# Mutating an antibody Fv against a RelE/ParE family toxin

The target was a RelE/ParE family toxin from a type II toxin-antitoxin system. Its binding site combined a helical surface with a neighbouring strand, placing charged side chains around a hydrophobic patch.

Target sequence: MTFAAKKSKIFNTAKKKRGKLSNKEILLLPVAIYINFCYICTMKEERKILFYKDYFISFYRSLDGGAQKKLDYVLGMLKIQERISEKFVKFIRDGIYEIRASYDGNIYRAFFIFDEGNIVMLFNGFQKKTQKTPESEINKALELKKEYYAGKK

Starting Fv: VH: QVQLVQSGGGVVQPRRSLRLSCAASGFTFSNNKMHWVRQAPGKGLEWVAVITANGSKKYYADSVKGRFTVSRDNSKNTLYLQMNSLRAEDTSVYYCARFNLGLRFLDQFLEDQDTWGQGTLVTVSS VL: QPVLTQPPSASGSPGQRVTISCSGSSSNIGSNPVNWYQQLPGTAPKLLIYSNNRRPSGVPDRFSGSKSGTSASLAISGLQSEDEAVYYCAAQDDSIPDSMVFGGGTKLTVL

Predicted structure:
């Protein structure tokens, strides 16, 4: 992710300078440097899309290209956008979020978490067959979250 | 080694049938959509068919729709193309293929390579 | 007829740069990533460029791709005699899920 790493470096530099600089020191910067510095320090870092084991990948690969393209749209939003409409991403509980997509009359869902380092960690996905999200799929996501943090080093 | 090894080609008379096979190894076959692509002698590539990883959906080029059927047996890591009502214009080298790279958002994270079989010649002639 | 339009031939001398164009529509190149395939005589096609401009491992950096709107381009710099092959652009088309559409192929001759 060369592009994401470049943006991350720029953002961290601006964050470090803001943390070191007093209000008086900021006022001493030339207008052109100040404008570029403020632009750099407000530049948003892209998120890293990661997959816990093969759960999401197996789900995604089981879908046709139309459904995959709808999921791609939401994954792209998660990569770049800080705030995303509840049409596409919804909080469920206990740090679990839900990707929401539909294609050709079928409803698709996938669970993920936000983790430190601008990480989006994807867990299980499924085709929703009823209007209510199955509790078993939410419980699966909670268990995968527990496994993820238990094995993290 | 990732491999697609094809069999089942040959010379056949018009309006007859032929079944092509494509045996996969070196990757998780059941996680991959599979394609058939053909190439008539001296001509370009023509996409023929696709089957989803679990076999639940199949799509065909208009030129073969209703005559050809793609199928798979994930327990045997094998892809099939049943070709019925064959015509002279179906004469081609037939390739099975896996197209993973560059098609979807996830391709940049998965690093699976595209893979083609060696090709199987089907000749439809009286 | 091929869905994507390529020139039927191209040529260049060793060391030169050659470009091969590929024209499609909003439902294929305009909405989907473009791949390029190289086919040497008597062999299966080989992936050369994916995701518009990325190279698989083992493909030299003198091969490059680009995409703009509904058109794509393959560029070959430092042309070599072994680059003599047929080159195909390809993309998915939204009209049929998971379908692939190919260009008619461009036969590159190295003079």
């Amino acid at each position: 992710m060369t592009f994401a790493a470049k943006k991350s470096k720029i953002f961290n530099t601006a964050k470090k300078k803001r943390g070191k600089l007093s209000n008086k020191e900021i006022l001493l910067l030339p207008v052109a440097i100040y404008i570029n510095f403020c632009y750099i320090c407000t530049m948003k870092e892209e998120r890293k899309i990661l997959f816990y084991k093969d759960y999401f990948i197996s789900f995604y690969r089981s879908l046709d290209g139309g459904a995959q393209k709808k999921l791609d749209y939401v994954l792209g939003m998660l990569k770049i956008q800080e705030r995303i409409s509840e049409k596409f991403v919804k909080f469920i509980r206990d740090g679990i979020y839900e990707i929401r997509a539909s294609y050709d009359g079928n409803i698709y869902r996938a669970f993920f978490i936000f983790d430190e380092g601008n990480i989006v960690m994807l867990f299980n996905g499924f085709q929703k067959k009823t209007q209510k999200t199955p509790e078993s799929e939410i419980n699966k996501a909670l268990e995968l979250k527990k496994e993820y943090y238990a094995g993290k080093k | 080694q990732v491999q697609l090894v094809q069999s089942g080609g040959g010379v056949v008379q018009p309006r007859r049938s032929l079944r092509l096979s494509c045996a996969a190894s070196g990757f998780t076959f059941s996680n991959n959509k599979m394609h058939w692509v053909r190439q008539a002698p001296g001509k370009g590539l023509e996409w023929v068919a696709v089957i989803t990883a679990n076999g639940s959906k199949k799509y065909y080029a208009d030129s073969v729709k209703g005559r050809f059927t793609v199928s798979r047996d994930n327990s045997k890591n094998t892809l099939y193309l049943q070709m019925n009502s064959l015509r002279a214009e179906d004469t081609s080298v037939y390739y099975c293929a896996r197209f993973n790279l560059g098609l979807r958002f996830l391709d940049q994270f998965l690093e699976d390579q595209d893979t083609w079989g060696q090709g199987t010649l089907v000749t439809v002639s009286s | 007829q091929p869905v994507l339009t390529q020139p039927p031939s191209a040529s260049g001398s060793p060391g030169q740069r050659v470009t091969i164009s590929c024209s499609g529509s909003s439902s294929n190149i305009g909405s989907n990533p473009v791949n390029w395939y190289q086919q040497l005589p008597g062999t299966a096609p080989k992936l050369l460029i994916y995701s518009n401009n990325r190279r698989p491992s083992g493909v030299p950096d003198r091969f490059s791709g680009s995409k703009s709107g509904t058109s794509a381009s393959l560029a070959i710099s430092g042309l070599q005699s072994e680059d003599e092959a047929v080159y195909y652009c390809a993309a998915q088309d939204d009209s049929i899920p998971d379908s692939m559409v190919f260009g008619g192929g461009t036969k590159l001759t190295v003079l």

All structures and binding outcomes were computed, not measured. H: and L: mark the antibody's heavy and light chains, target residues have no prefix, and numbering runs sequentially along each chain.

In the starting model, H:F105, H:L106 and H:F109 of CDR-H3 covered the hydrophobic patch. H:K33, H:T52, H:K57, H:Y59 and L:D98 surrounded the loop residue D64, while L:S31, L:N32 and L:D94 held K69.

## 1. H:K57→R, H:Y59→L, L:D98→E

Combining H:K57→R, H:Y59→L and L:D98→E made predicted binding much weaker. The original residues all met D64, through a salt bridge, a hydrogen bond and packing, respectively. Leucine cannot replace the tyrosine's hydrogen bond, and the other two side chains grew longer. However, the mutant could not be placed reliably on the target, and no single cause could be identified.

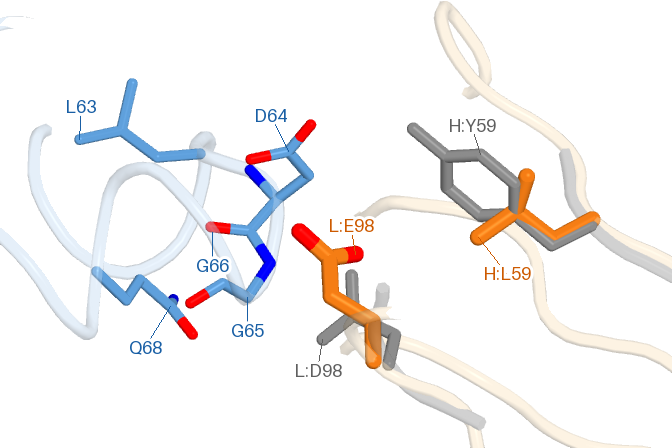
L:D98→E and H:Y59→L laid onto the earlier pose near D64 and G65, with old side chains gray, new ones orange and target residues blue. Each close-up shows one of several predicted models, with close polar atoms joined by dashes; the description keeps to bonds found in a majority of the models.

## 2. H:K33→L, H:R104→K, H:F105→Y

Predicted binding was weaker with H:K33→L, H:R104→K and H:F105→Y. H:K33 in CDR-H1 had hydrogen-bonded to Q68 and the L63 backbone, while H:R104 only grazed D72. H:F105 had rested against I49, D72, L75, G76 and K79. Losing the lysine's bonds or burying a hydroxyl may have hurt, but no dependable pose emerged.

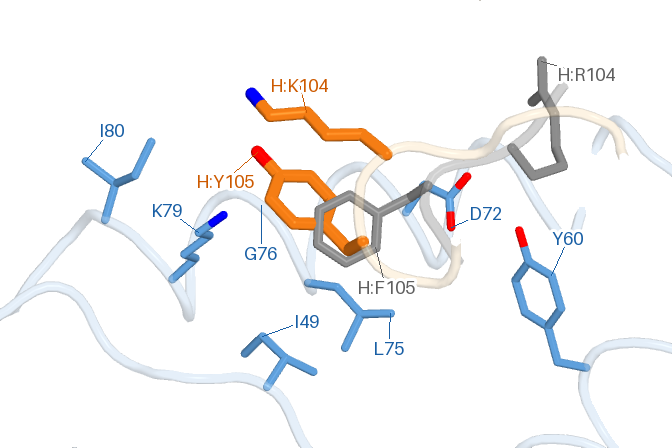
H:F105→Y and H:R104→K beside I49, D72, L75 and K79.

## 3. H:A53→D, H:K57→N, H:F105→M

The mutant carrying H:A53→D, H:K57→N and H:F105→M was predicted to bind much more weakly. It added a charge to CDR-H2 near R61 and S62, removed the lysine paired with D64, and exchanged a flat ring for a flexible chain. Its placement was uncertain, and the three effects could not be separated.

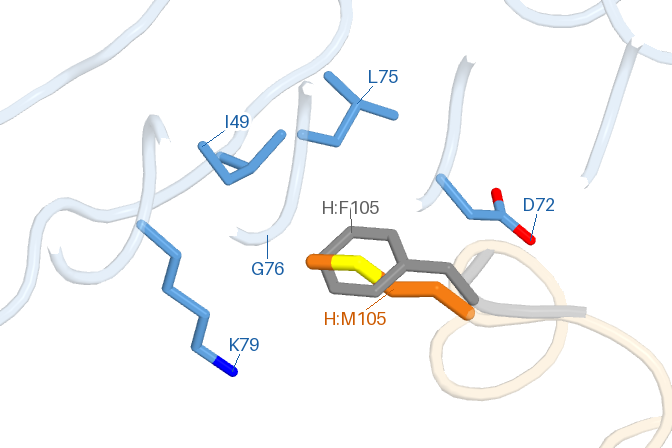
H:F105→M among I49, D72, L75, G76 and K79.

## 4. L:N32→H

L:N32→H alone greatly weakened predicted binding. This CDR-L1 asparagine had accepted a hydrogen bond from K69. The bulkier histidine probably could not reproduce that geometry, although there was no reliable pose to check.

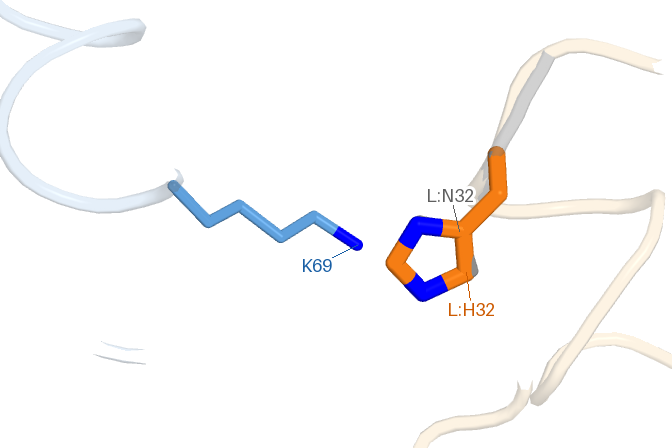
L:N32→H laid onto the earlier pose next to K69.

## 5. H:K57→Y

H:K57→Y left predicted binding about the same and was not kept. The salt bridge to D64 gave way to packing against L63 and D64. Elsewhere, H:N31 gained a hydrogen bond to R61 and H:L106 reached I57, while H:K33 and H:T52 lost contacts around L63 and D64. These changes apparently balanced, suggesting that the salt bridge was replaceable.

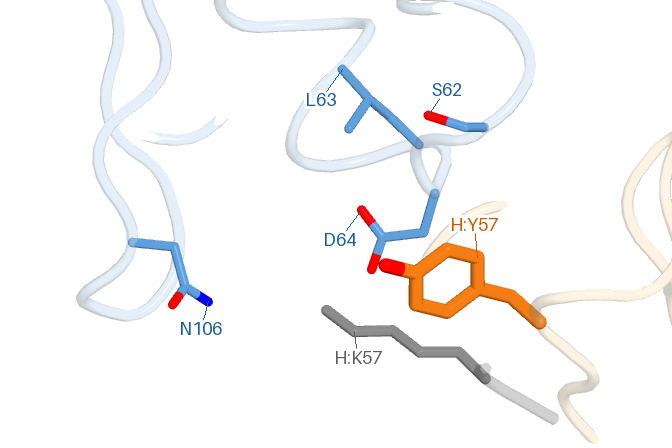
H:K57→Y near S62, L63 and D64.

## 6. H:R104→L, H:L106→F, H:D112→L

Together, H:R104→L, H:L106→F and H:D112→L made little difference to predicted binding, so the starting Fv remained the best design so far. H:F106 kept the leucine's contacts with F51, F56 and Y60 and added I49, L75 and L122. H:L112 met I57, while H:L104 found no lasting partner. The pose shifted, bringing H:D107 against K48 and I49 but separating H:F109 from F51. Broader hydrophobic contact at H:106 thus came with no net gain.

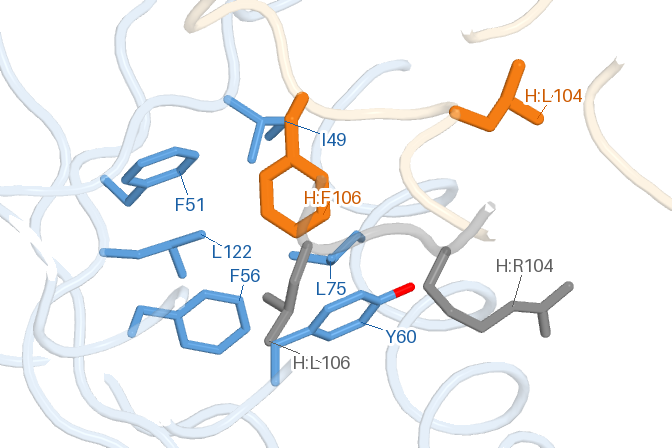
H:L106→F and H:R104→L near I49, F51, F56 and Y60, with the old binder laid onto the new pose.

## 7. H:L106→R

With H:L106→R, predicted binding became much weaker. The leucine had nestled among F51, F56 and Y60, and the mutant had no well-defined pose. The likely cost was forcing a charged group into a largely nonpolar pocket.

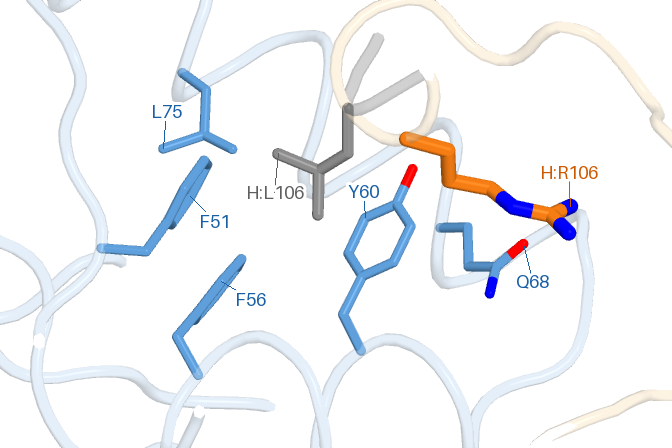
H:L106→R with F51, F56 and Y60.

## 8. H:R104→K, H:L110→K, L:D98→Y

Much weaker predicted binding followed H:R104→K, H:L110→K and L:D98→Y. H:L110 had lain at the edge of I57 and R61, where a lysine might be repelled by the arginine. L:D98 in CDR-L3 had touched D64 and hydrogen-bonded to the G65 backbone, perhaps leaving too little room for tyrosine. Without a trustworthy pose, both explanations stayed tentative.

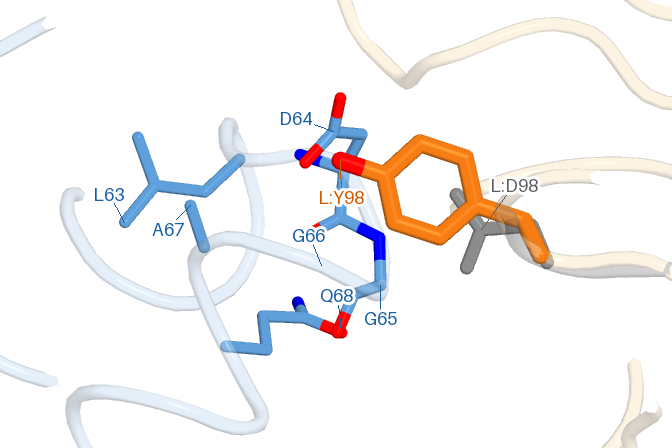
L:D98→Y laid onto the earlier pose beside D64, G65 and G66.

## 9. H:N54→L

H:N54→L weakened predicted binding. This CDR-H2 asparagine had only brushed S62, and the mutant's position on the target was unresolved. The contacts did not explain the loss.

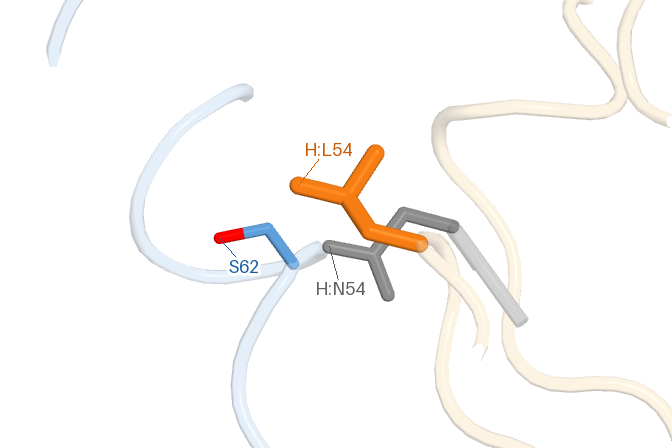
H:N54→L next to S62.

## 10. H:F109→T

H:F109→T gave stronger predicted binding and became the best design so far. The phenylalanine had leaned on F51, whereas threonine made no persistent target contact. H:D107 now packed against K48 and hydrogen-bonded to the I49 backbone, including a backbone-to-backbone bond. The smaller side chain may have let CDR-H3 settle along the target strand, outweighing the lost packing of H:T52 with D64 and H:L106 with Y60.

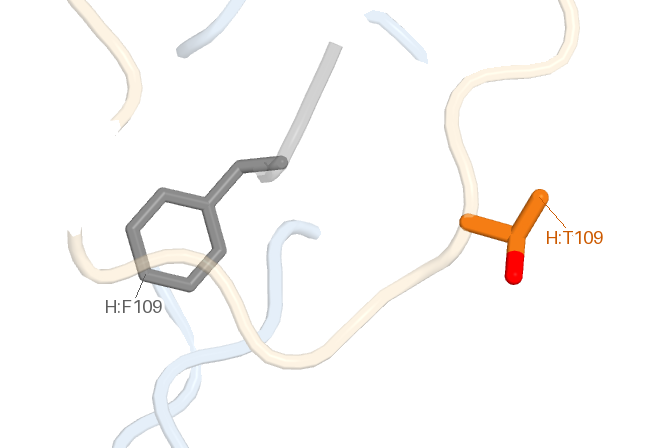
H:F109→T, with the old binder laid onto the new pose.

## 11. H:L103→V, H:L106→I, H:D112→S

Adding H:L103→V, H:L106→I and H:D112→S made predicted binding far weaker. In the best design so far, H:L103 touched Y60, H:L106 touched I49 and F51, and H:D112 formed a salt bridge with R61. Valine's shorter reach or the missing charge could have mattered, but the mutant gave no credible pose to distinguish them.

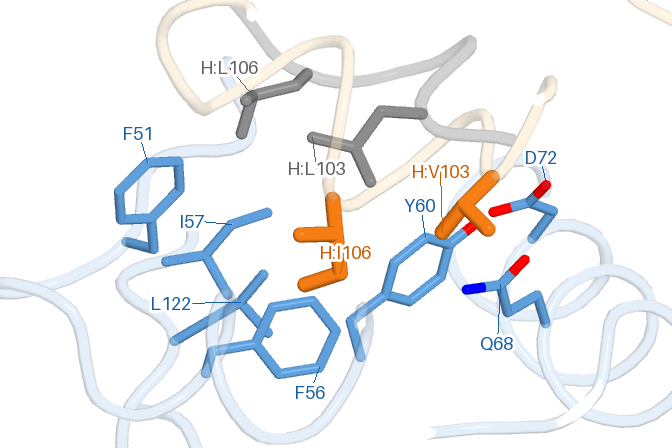
H:L106→I and H:L103→V laid onto the earlier pose near F51, F56 and Y60.

## 12. H:F105→L

Predicted binding weakened after H:F105→L. Leucine retained the contacts with D72 and L75 but lost those with G76 and K79. Glycine leaves a shallow hollow on a helix, which the broad phenyl ring probably covered better.

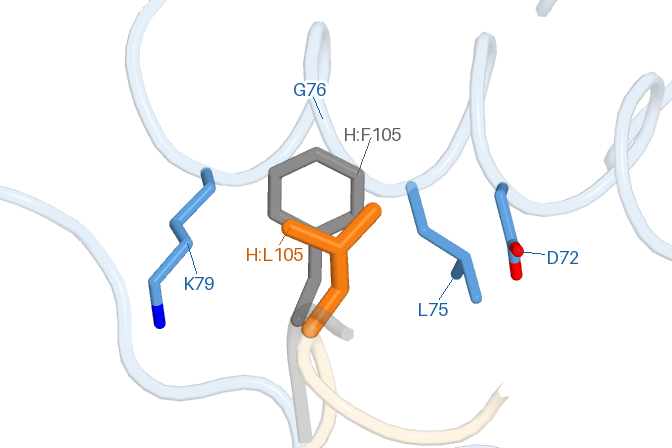
H:F105→L against D72, L75, G76 and K79.

## 13. H:R104→P, H:L106→I, L:Q92→R

H:R104→P, H:L106→I and L:Q92→R strengthened predicted binding, and all three were carried forward. Proline packed against D72, which arginine had hardly reached, and may have stiffened the loop. H:I106 preserved the contacts with I49 and F51. L:R92 exchanged a glancing contact with G65 for a hydrogen bond to Q68. No mutation could be credited alone, but isoleucine was evidently tolerated here, despite its presence in mutant 11.

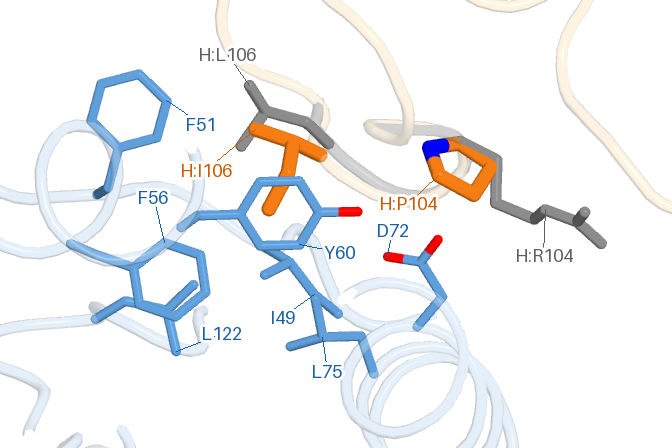
H:L106→I and H:R104→P with I49, F51 and D72.

## 14. H:N31→H, H:A53→Q, H:D107→E

The combination of H:N31→H, H:A53→Q and H:D107→E had weaker predicted binding. H:H31 remained marginal, while H:Q53 gained hydrogen bonds to the R61 and S62 backbones. H:E107 kept the K48 packing, the K79 salt bridge and the backbone pairing with I49, but lost the aspartate's additional bond to the I49 backbone. The shorter acid may have fitted better, although its effect was not isolated.

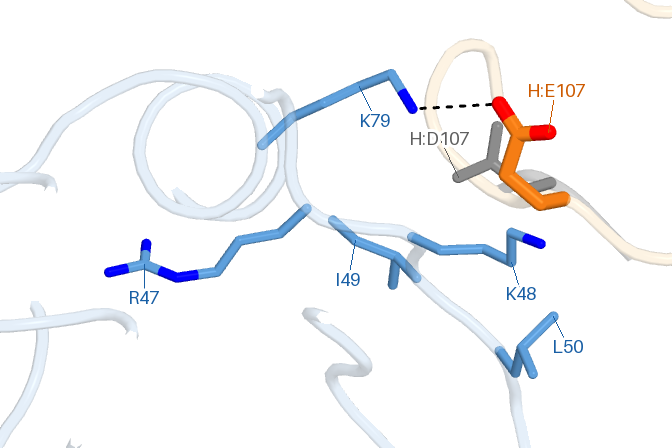
H:D107→E beside K48, I49 and K79.

## 15. L:M100→A

Predicted binding was stronger with L:M100→A, which joined the best design so far. Neither side chain at this CDR-L3 position steadily touched the target. However, the H:L103 backbone gained hydrogen bonds to Y60 and D72, and the H:E111 backbone gained one to R61. H:L103 lost its packing with I57, and L:R92 its bond to Q68. The benefit seemed indirect, perhaps from giving CDR-H3 room to adjust.

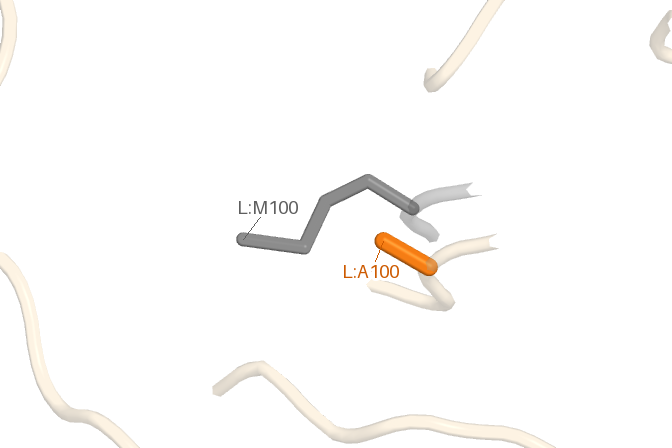
L:M100→A in close-up.

## 16. H:N32→H

H:N32→H led to weaker predicted binding. Histidine packed against R61, which this CDR-H1 asparagine had only skimmed, and the two contacts lost in mutant 15 returned. Yet the H:D112 backbone lost its hydrogen bond to R61, suggesting that the ring disturbed the arginine's fit against CDR-H3.

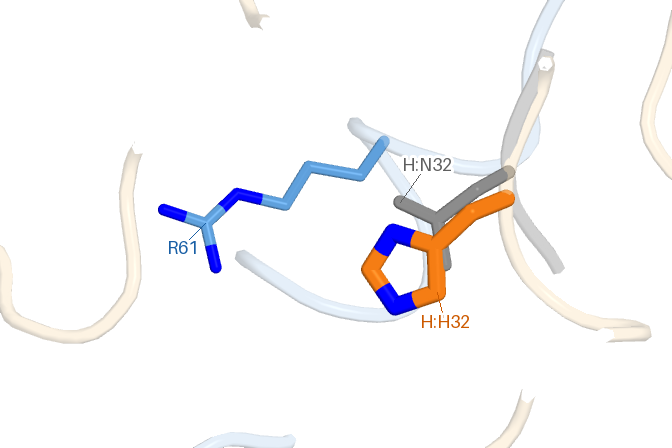
H:N32→H next to R61.

## 17. H:K33→T, H:K57→H, H:G102→Q

With H:K33→T, H:K57→H and H:G102→Q, binding was predicted to be weaker. H:K57 had formed salt bridges with the target's D64 and D104, whereas histidine only packed against L63 and D64. H:T33 scarcely reached R61, H:Q102 made no stable contact, and the contacts around R61 and S62 rearranged. Lost charge pairing may have contributed, though tyrosine had replaced H:K57 without penalty in mutant 5.

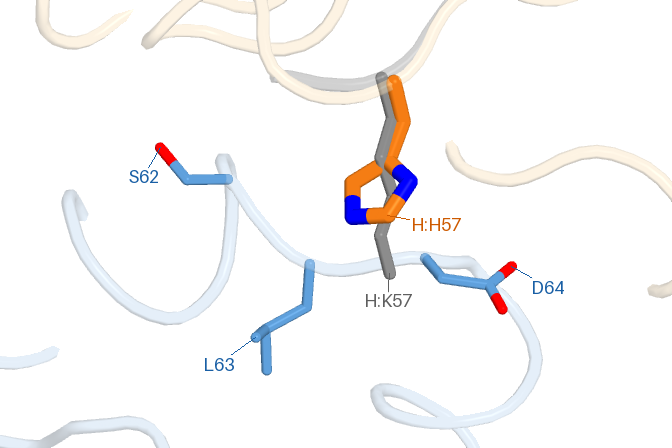
H:K57→H near S62, L63 and D64, with the old binder laid onto the new pose.

## Final design and what the predictions favored

The best design overall was mutant 15, carrying H:R104→P, H:L106→I, H:F109→T, L:Q92→R and L:M100→A. Its predicted binding was much stronger than that of the starting Fv, and its interface was modelled with confidence.

Final Fv: VH: QVQLVQSGGGVVQPRRSLRLSCAASGFTFSNNKMHWVRQAPGKGLEWVAVITANGSKKYYADSVKGRFTVSRDNSKNTLYLQMNSLRAEDTSVYYCARFNLGLPFIDQTLEDQDTWGQGTLVTVSS VL: QPVLTQPPSASGSPGQRVTISCSGSSSNIGSNPVNWYQQLPGTAPKLLIYSNNRRPSGVPDRFSGSKSGTSASLAISGLQSEDEAVYYCAARDDSIPDSAVFGGGTKLTVL

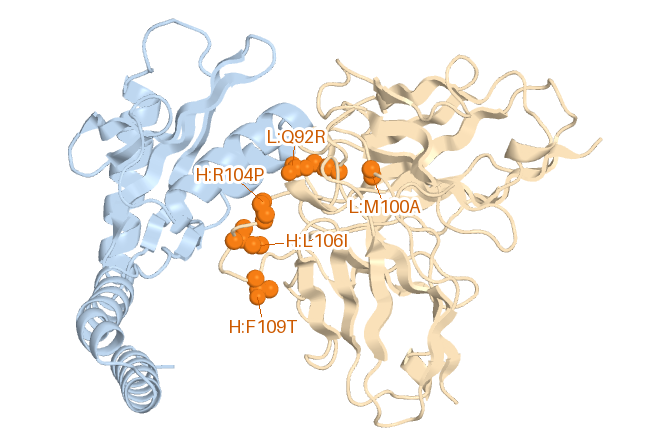
The final complex, with the target pale blue, the binder pale orange and the mutated side chains as orange spheres.

The predictions favored a CDR-H3 with hydrophobic side chains over the central patch: phenylalanine at H:105 against G76 and K79, and nonpolar residues at H:103, H:106 and H:110 around F51. Polar contacts secured the edges. H:D107 and H:Q108 hydrogen-bonded to the strand backbone, H:E111 through H:Q113 held R61, and L:S31, L:N32 and L:D94 engaged K69. H:K57 and L:R92 supplied positive partners for D64 and D72, respectively.

Smaller residues were favored at H:109 and L:100, apparently because they allowed better backbone hydrogen bonding nearby. The clearest changes to avoid were arginine at H:106, leucine at H:105 or H:54, and histidine at L:32 or H:32.